# An antibody Fv against an AcrR family transcriptional regulator

The target, an AcrR family transcriptional regulator: MDDQQLDALHKIRVILRYSLTDAGHAKVTRAVEPSLDDPMTFSANMRFWREQLPQMWLQLIDEGAADGSIVTQYPREASQLLALLLNYWLLPHFYPASKAECRHRVQCLATMMEAIGVPLFDDELVELMVNSAIVACESDK

The starting Fv, with heavy (HC) and light (LC) chains each numbered sequentially: VH: QVKLQQSGAEFVKAGASVKLSCKTSGYTRTDDFMHWVKQSPGQGLEWIGEIDPDNGDTNYNQKFKGKATLTVDKSSSTAYMHLNSLTSEDSAVYYCTSGPFYFNSWGQGTTVTVSS VL: DIELTQSPLSLPVSLGDQASISCTSSQSLSYSRFFGLLHWYLQKPGQSPKLLIYTVIIRASGVPDRFSGSGSGTDFTLKISRVEAADLGIYFCSQHQGSTVTFGGGTKLEIK

Backbone model:
Amino acid sequence: MDDQQLDALHKIRVILRYSLTDAGHAKVTRAVEPSLDDPMTFSANMRFWREQLPQMWLQLIDEGAADGSIVTQYPREASQLLALLLNYWLLPHFYPASKAECRHRVQCLATMMEAIGVPLFDDELVELMVNSAIVACESDK
Amino acid sequence: QVKLQQSGAEFVKAGASVKLSCKTSGYTRTDDFMHWVKQSPGQGLEWIGEIDPDNGDTNYNQKFKGKATLTVDKSSSTAYMHLNSLTSEDSAVYYCTSGPFYFNSWGQGTTVTVSS
Amino acid sequence: DIELTQSPLSLPVSLGDQASISCTSSQSLSYSRFFGLLHWYLQKPGQSPKLLIYTVIIRASGVPDRFSGSGSGTDFTLKISRVEAADLGIYFCSQHQGSTVTFGGGTKLEIK
């Protein structure tokens, strides 16, 4: 039996890399972005980011608690922040940013999560996020 | 390891009600939702609903509103599903399963057989 | 509600063959910019369903690496690189986005 399994921290990193590098995912994500100007669509997405997506993050963080790869006093809060910050705060549609500003935000997110015991964003992921079409950190200002 | 132990098979007449139980043992985080799933003959799976074991809040599949009622007893780590006004369409295997977003632990299933 | 359509409904194979199972959603599952929201379960004969792959690509504990998941948007695939007798059963995709959880109709993997 093949028991060569990643711990939860590294499984989450694999998921993030997949999301950041998959062209099909990027295309769908960019296509949906303008619809967020519609109040009904925005309200539905905010409800999803507030009420459902944190539960998925919490389940993954709890796997990390069980295997020791994620040690945090704030599993619920980390889950809520990840859902909100990754889907709203890091979206230049809502918070316009130069590439330098975007790098600063991604580095800030990585630092905050590490400080509370959820060190998801290693240097490779930070670079991948800053250069990713999904985060859409546009230079032009 | 989270383990889910369900109550035994039920043989009931149409029009009756039944209350199924699901007891949790092993590691449990307070945010683990308990879900109920119906598997009809012919093998489809239908989500019935979920309950937060911490505060008792529920969310139901619209199809099962009025049919199913979910409750929890925190002191005994037991979740319950009450099915009312049973018909032959309610004959199925009912699973409890845990996890708020993906189901990583499943009970063994409870068979409900409704006779006319 | 989000409808999941699986294909094929029945998949007869010889031991050692590759197998591929499709799951298509009625709506995109991409409101999370950083997660796939689709999961796979295997129900072996006489058993409860068991988690096989979650978040599109991550194998559950104890699942061998001959199982892989892929996909995005509305189209998702489960592949088995070399089918073994222990792989017999019914495969279900599921999603937990929106107000309800939904399952695909199932794909029965059977040995010729």
């Amino acid at each position: 039996m093949d028991d060569q399994q990643l711990d939860a921290l590294h499984k989450i990193r694999v998921i993030l890399r997949y999301s950041l590098t998959d062209a099909g995912h990027a295309k769908v994500t960019r296509a949906v972005e303008p619809s967020l100007d519609d109040p009904m669509t925005f309200s539905a997405n905010m409800r999803f980011w507030r009420e459902q997506l944190p539960q998925m993050w919490l389940q993954l963080i709890d796997e990390g608690a069980a295997d020791g790869s994620i040690v945090t006093q704030y599993p619920r809060e980390a889950s809520q922040l990840l859902a909100l910050l990754l889907n709203y705060w890091l979206l230049p549609h809502f918070y316009p940013a130069s590439k330098a500003e975007c790098r600063h935000r991604v580095q800030c997110l990585a630092t905050m999560m590490e400080a509370i015991g959820v060190p998801l964003f290693d240097d490779e992921l930070v670079e991948l996020m800053v250069n990713s079409a999904i985060v859409a950190c546009e230079s032009d200002k | 390891q989270v383990k889910l132990q369900q109550s035994g098979a039920e043989f009931v007449k149409a029009g009756a009600s039944v209350k199924l139980s699901c007891k949790t043992s092993g590691y449990t985080r307070t945010d683990d939702f308990m879900h109920w799933v119906k598997q009809s003959p012919g093998q489809g799976l239908e989500w019935i609903g979920e309950i937060d074991p911490d505060n008792g809040d529920t969310n139901y599949n619209q199809k099962f509103k009025g049919k199913a009622t979910l409750t929890v007893d925190k002191s005994s780590s037991t979740a319950y599903m009450h099915l009312n006004s049973l018909t032959s369409e309610d004959s199925a295997v009912y699973y409890c399963t845990s996890g708020p977003f993906y189901f990583n632990s499943w009970g063994q299933g409870t068979t409900v057989t409704v006779s006319s | 509600d989000i409808e999941l359509t699986q294909s094929p409904l029945s998949l007869p194979v010889s031991l050692g063959d590759q197998a591929s199972i499709s799951c298509t959603s009625s709506q995109s599952l991409s409101y999370s910019r950083f997660f796939g929201l689709l999961h796979w379960y295997l129900q072996k004969p006489g058993q409860s369903p068991k988690l096989l792959i979650y978040t599109v690509i991550i194998r559950a504990s104890g699942v061998p690496d001959r199982f892989s998941g892929s996909g995005s948007g509305t189209d998702f695939t489960l592949k088995i690189s070399r089918v073994e007798a222990a792989d017999l059963g019914i495969y279900f995709c599921s999603q937990h986005q929106g107000s309800t959880v939904t399952f695909g109709g199932g794909t029965k993997l059977e040995i010729k």

Every structure and outcome described here is computed, and none rests on a binding measurement.

## CDR-H3 and its partner loops

The first step combines HC R29Y and HC P100R. In CDR-H1, HC R29 forms a salt bridge with target D62 and touches target P75; in CDR-H3, HC P100 rests on target Q55 and Q59. The prediction classes this mutant as strongly affinity-enhancing, and it becomes the parent sequence. The tyrosine lies against target D62, A65 and P75 and hydrogen-bonds to the T72 backbone. The arginine reaches target L58 and bonds to Q55 through its side chain and Q59 through its backbone. Proline has no backbone NH to donate, so these new bonds may explain the gain, which comes despite the arginine approaching target R76 and HC D31 losing its salt bridge there.

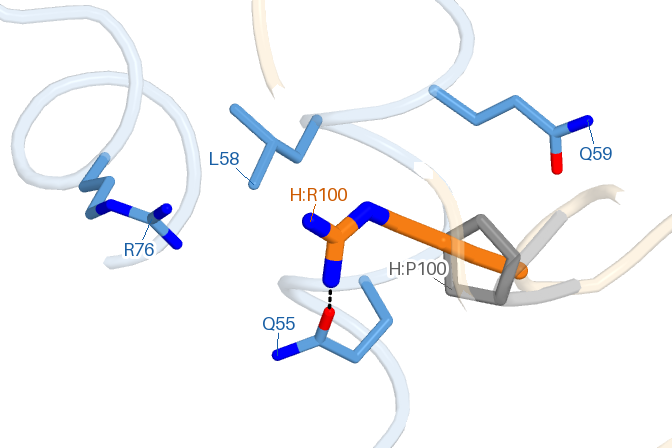
HC P100R beside target Q55, L58, Q59 and R76, with the old side chain gray, the new one orange and target residues blue. The close-ups each come from a single predicted structure, whose polar contacts are dashed; the text counts only contacts that most of the models share.

The next step pairs LC R33K with LC I57V. LC R33 touches target T29, N87, L91 and I134 and bonds to the I134 backbone, while LC I57 covers target V14 and Y18. The predicted affinity conferred by the pair trails that of the parent sequence, which is kept. Lysine loses the bond to target I134, and valine no longer reaches target V14. Either the missing guanidinium group or the thinner hydrophobic cover could be responsible.

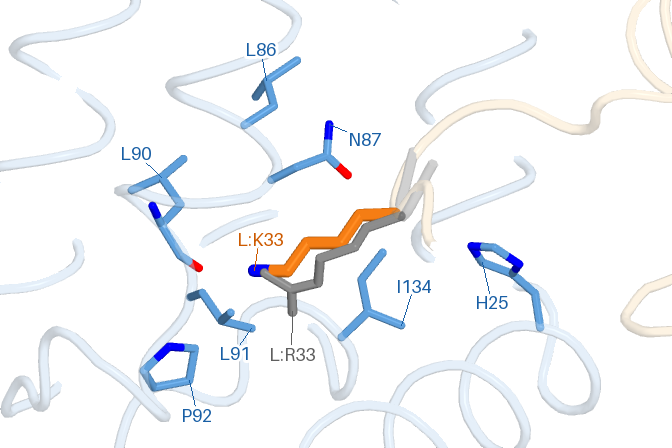
LC R33K among target H25, N87, L91 and I134.

HC R100W comes with LC Y31N, replacing the arginine along target Q55, L58 and Q59 and a tyrosine against target N45 and F48. Per the model, these replacements probably lower affinity sharply, and neither is retained. Tryptophan shifts toward target Q52 and M56 and gives up the backbone bond to Q59, while asparagine keeps target F48 but leaves N45. A bulky ring may displace CDR-H3 from its polar partners, although the two effects cannot be separated.

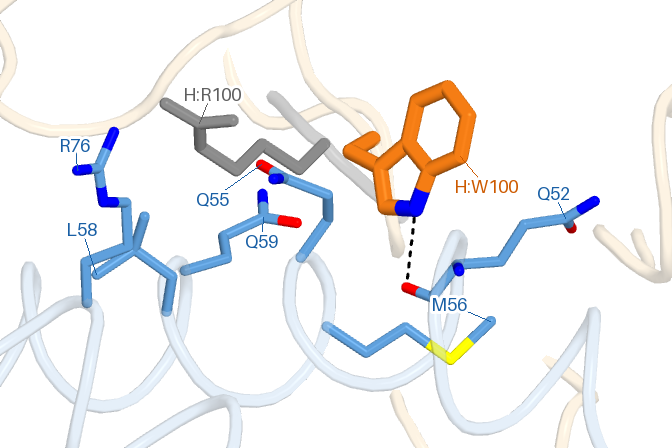
HC R100W with target Q52, Q55, M56, L58 and Q59.

HC Y102H and LC H96S follow. HC Y102 lies across target Q59, L60 and E63, hydrogen-bonding to Q59 and E63, whereas LC H96 only grazes target F48 and Q52. The mutant's computed classification is strongly affinity-reducing, so the parent sequence stands. HC H102 preserves the hydrogen bonds but no longer lies snugly against target L60 and E63, and the serine remains peripheral. This suggests that the larger ring matters alongside the polar bonds, though LC H96 could also have a structural role.

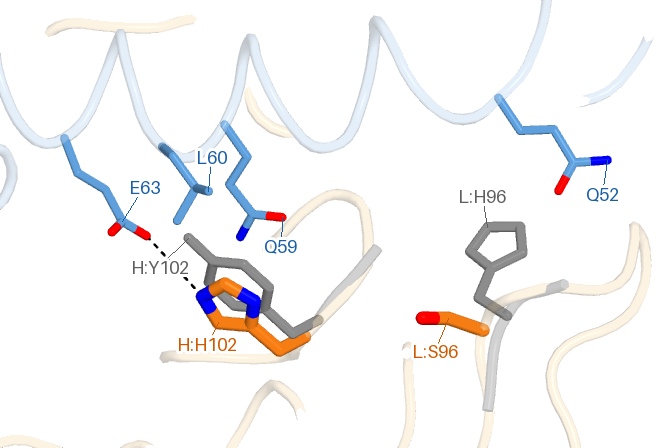
HC Y102H and LC H96S near target Q52, Q59, L60 and E63.

## CDR-H1 and the CDR-L2 region

HC T30S alters a residue that skims target D62, and the accompanying LC I57K replaces the isoleucine on target V14 and Y18. The modelled affinity falls below that of the parent sequence, and both replacements are dropped. Serine is as marginal as threonine, while lysine holds target Y18 but loses V14. As with valine, the likely cost is poorer coverage of a nonpolar patch.

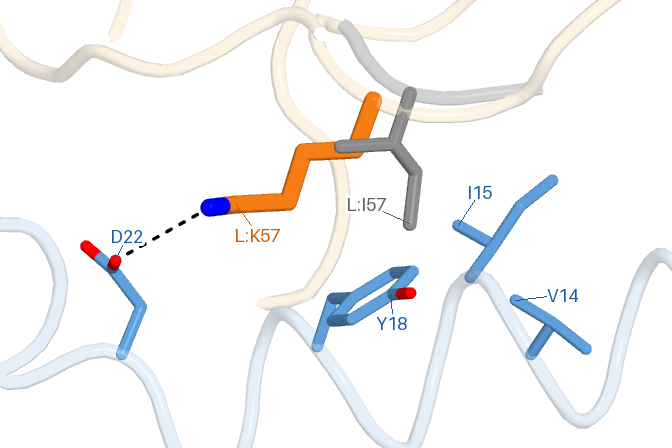
LC I57K facing target V14, I15, Y18 and D22.

HC F33I and LC S61H change residues in only faint contact with target Q55 and Q5, respectively. Per the model, the pair probably lowers affinity, and it is set aside. The isoleucine has no lasting contact, and the histidine merely brushes target Q5 and K11, which does little to explain the result. The effect may be indirect, since HC R100 and HC F101 both lose some packing.

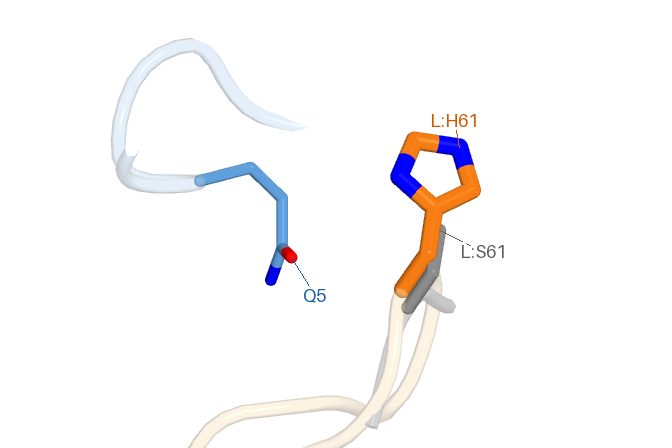
LC S61H near target Q5.

## The target helix around Q55 and Q59

HC Y29A and HC F101L remove two aromatic rings, the first touching target D62, A65 and P75 and the second target F48, Q52 and M56. The prediction classes this mutant as roughly affinity-neutral, and the parent sequence stays. Alanine makes no steady contact, while leucine retains target M56 and the backbone bond to Q59. Both rings appear dispensable, which points to HC P100R as the likelier source of the first step's gain without proving it.

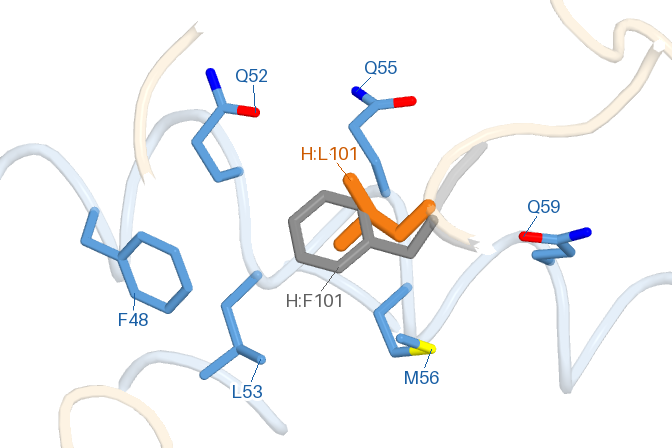
HC F101L beside target F48, Q52, M56 and Q59.

HC R100G removes the side chain that bonds to target Q55, while LC T55M lengthens one that touches target I15. The expected affinity trails that of the parent sequence, so neither is carried forward. Glycine keeps only the backbone bond to target Q59, and methionine spreads across target I15, M56 and L60. The added hydrophobic contact apparently cannot offset a bare, more flexible CDR-H3, or else brings crowding of its own.

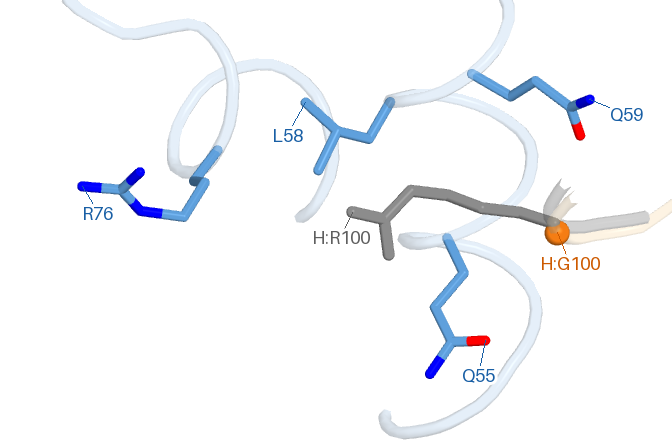
HC R100G with target Q55, L58, Q59 and R76.

HC R100K and LC R33N replace the arginine beside target Q55 and the one that extends to target L91 and I134. Per the model, they probably weaken binding, and the parent sequence is unchanged. Lysine touches target Q55 without hydrogen-bonding to it, and asparagine contacts only target N87. At both sites, arginine's reach and hydrogen-bonding head seem to offer something that charge or polarity alone does not.

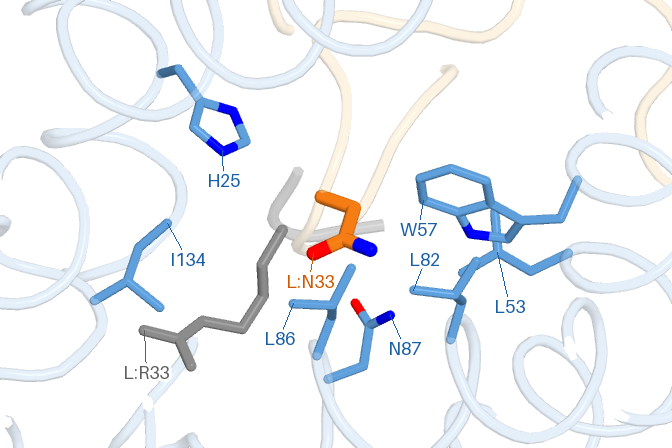
LC R33N among target H25, L86, N87 and I134.

## CDR-L1 and its surroundings

LC Y31F is paired with LC I57F. The tyrosine touches target N45 and F48 and bonds through its backbone to target W49; the isoleucine sits on target V14 and Y18. The computed classification is strongly affinity-reducing, and the pair is discarded. LC F31 leaves target F48 for T29 and W49, adding a backbone bond to N45. LC F57 trades target V14 for I15, and LC G71 loses its bond to target Y18. Both rings seem to rearrange the fit, so greater hydrophobicity is not sufficient here.

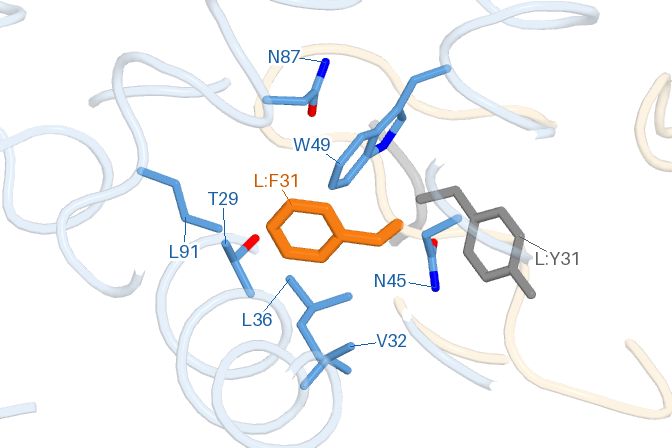
LC Y31F near target T29, V32, N45 and W49.

LC Y31S shortens the same tyrosine on target N45 and F48, while LC I58W enlarges a residue on target K11, V14 and I15. The predicted affinity conferred by these replacements trails that of the parent sequence, which remains in place. Serine keeps target F48 and W49, and tryptophan adds target D3 and L6, but LC I57 loses target V14. The indole may disturb its neighbor, or serine may be too small for its site.

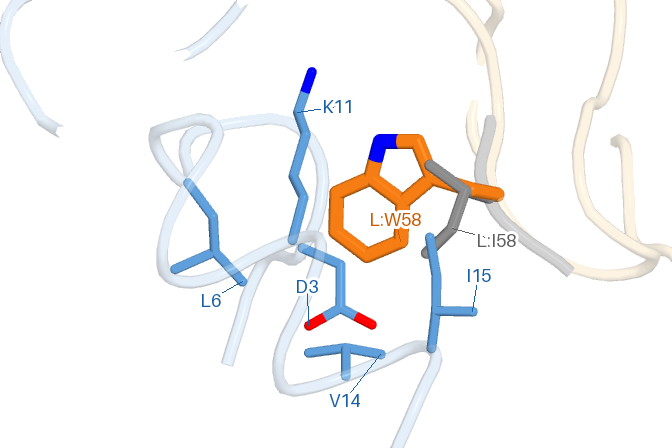
LC I58W against target D3, L6, K11, V14 and I15.

LC Y31Q again replaces the tyrosine beside target N45 and F48, now with LC F35I, which removes a ring touching target I15, M56, W57 and L60. Per the model, the pair probably boosts affinity greatly, and both replacements enter the parent sequence. Glutamine retains target F48 and the backbone bond to W49, isoleucine settles against target L53 and W57, and LC R33 gains a bond to the backbone of target L86. Since glutamine makes the same contacts as asparagine and serine did, the compact isoleucine may be what seats the loop better, but neither replacement is tested alone.

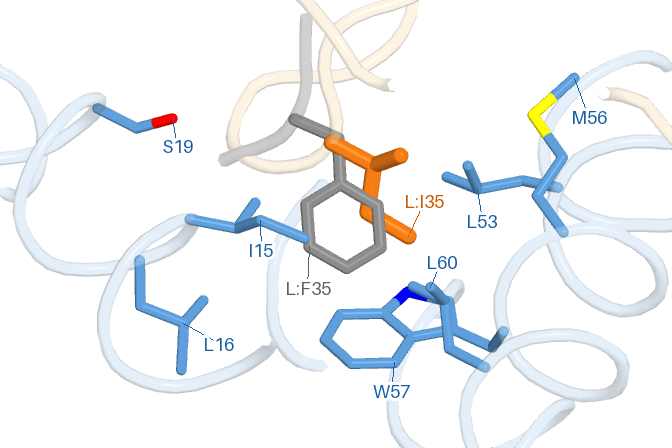
LC F35I among target I15, L53, M56, W57 and L60.

HC F33N and LC Q31H change the phenylalanine at the fringe of target Q55 and the new glutamine on target F48. The mutant is predicted to be about affinity-neutral, and it is not adopted. Asparagine has no persistent contact, while histidine keeps target F48 and W49 and adds N45. LC position 31 thus seems to allow some variety, with the backbone bond to target W49 surviving every replacement.

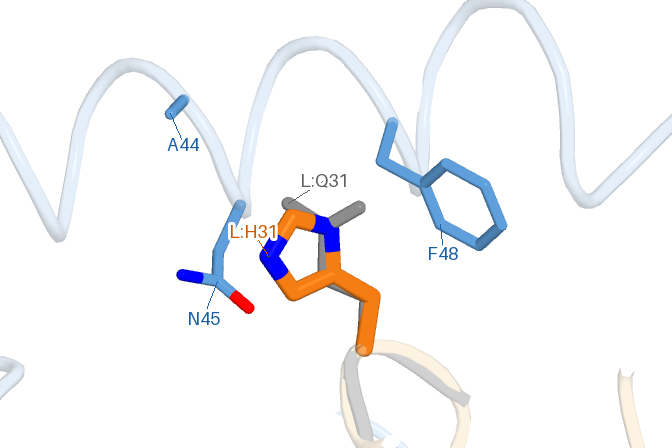
LC Q31H beside target A44, N45 and F48.

HC Y102R replaces the ring across target Q59, L60 and E63, and LC F34L replaces one nestled among target L16, L20, L86 and I134. The computed affinity falls far short of that of the parent sequence, and both are rejected. Arginine forms a salt bridge with target E63, but CDR-H3 loses its backbone bonds to target Q59. Leucine moves to target L53 and M56 and loses the backbone bond to target S19. Either ring may be needed to hold its loop in register, and the new ion pair evidently does not compensate.

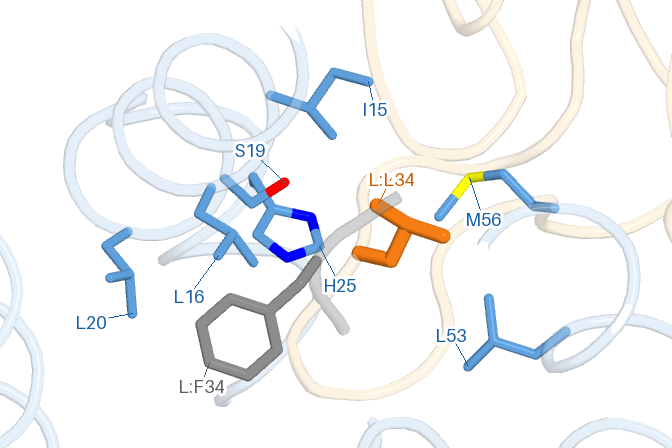
LC F34L with target L16, S19, L20, L53 and M56.

## The interface as a whole

The best design carries HC R29Y, HC P100R, LC Y31Q and LC F35I. It is predicted to bind far better than the start, with a confidently modelled interface.

Its sequence: VH: QVKLQQSGAEFVKAGASVKLSCKTSGYTYTDDFMHWVKQSPGQGLEWIGEIDPDNGDTNYNQKFKGKATLTVDKSSSTAYMHLNSLTSEDSAVYYCTSGRFYFNSWGQGTTVTVSS VL: DIELTQSPLSLPVSLGDQASISCTSSQSLSQSRFIGLLHWYLQKPGQSPKLLIYTVIIRASGVPDRFSGSGSGTDFTLKISRVEAADLGIYFCSQHQGSTVTFGGGTKLEIK

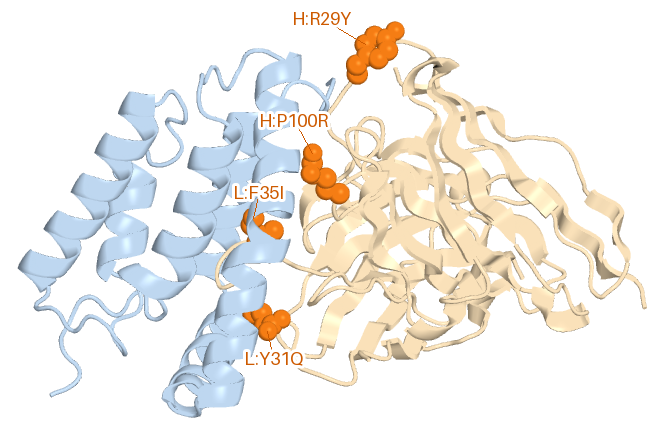
The whole final complex, with the target pale blue, the binder pale orange and side chains that differ from the start as orange spheres.

The predictions favor an interface carried by CDR-H3 and CDR-L1, though paired replacements make each positional preference an inference. In CDR-H3, they favor arginine at HC 100 to bond with target Q55, tyrosine at HC 102 to cover target L60 and E63, and a backbone placed to bond with target Q59. HC 101 accepts phenylalanine or leucine against target M56, and HC 29 appears to need no large side chain.

In CDR-L1, they favor arginine at LC 33 to reach the target backbone at L86, L90 and I134, phenylalanine at LC 34 for the leucine-rich pocket, and isoleucine at LC 35 together with glutamine or histidine at LC 31. Isoleucines at LC 57 and LC 58 suit the patch formed by target V14, I15 and Y18.

The predictions argue against replacing either arginine, even with lysine, against giving up HC Y102 or LC F34, and against adding bulk or charge to CDR-L2 merely to reach more of the target.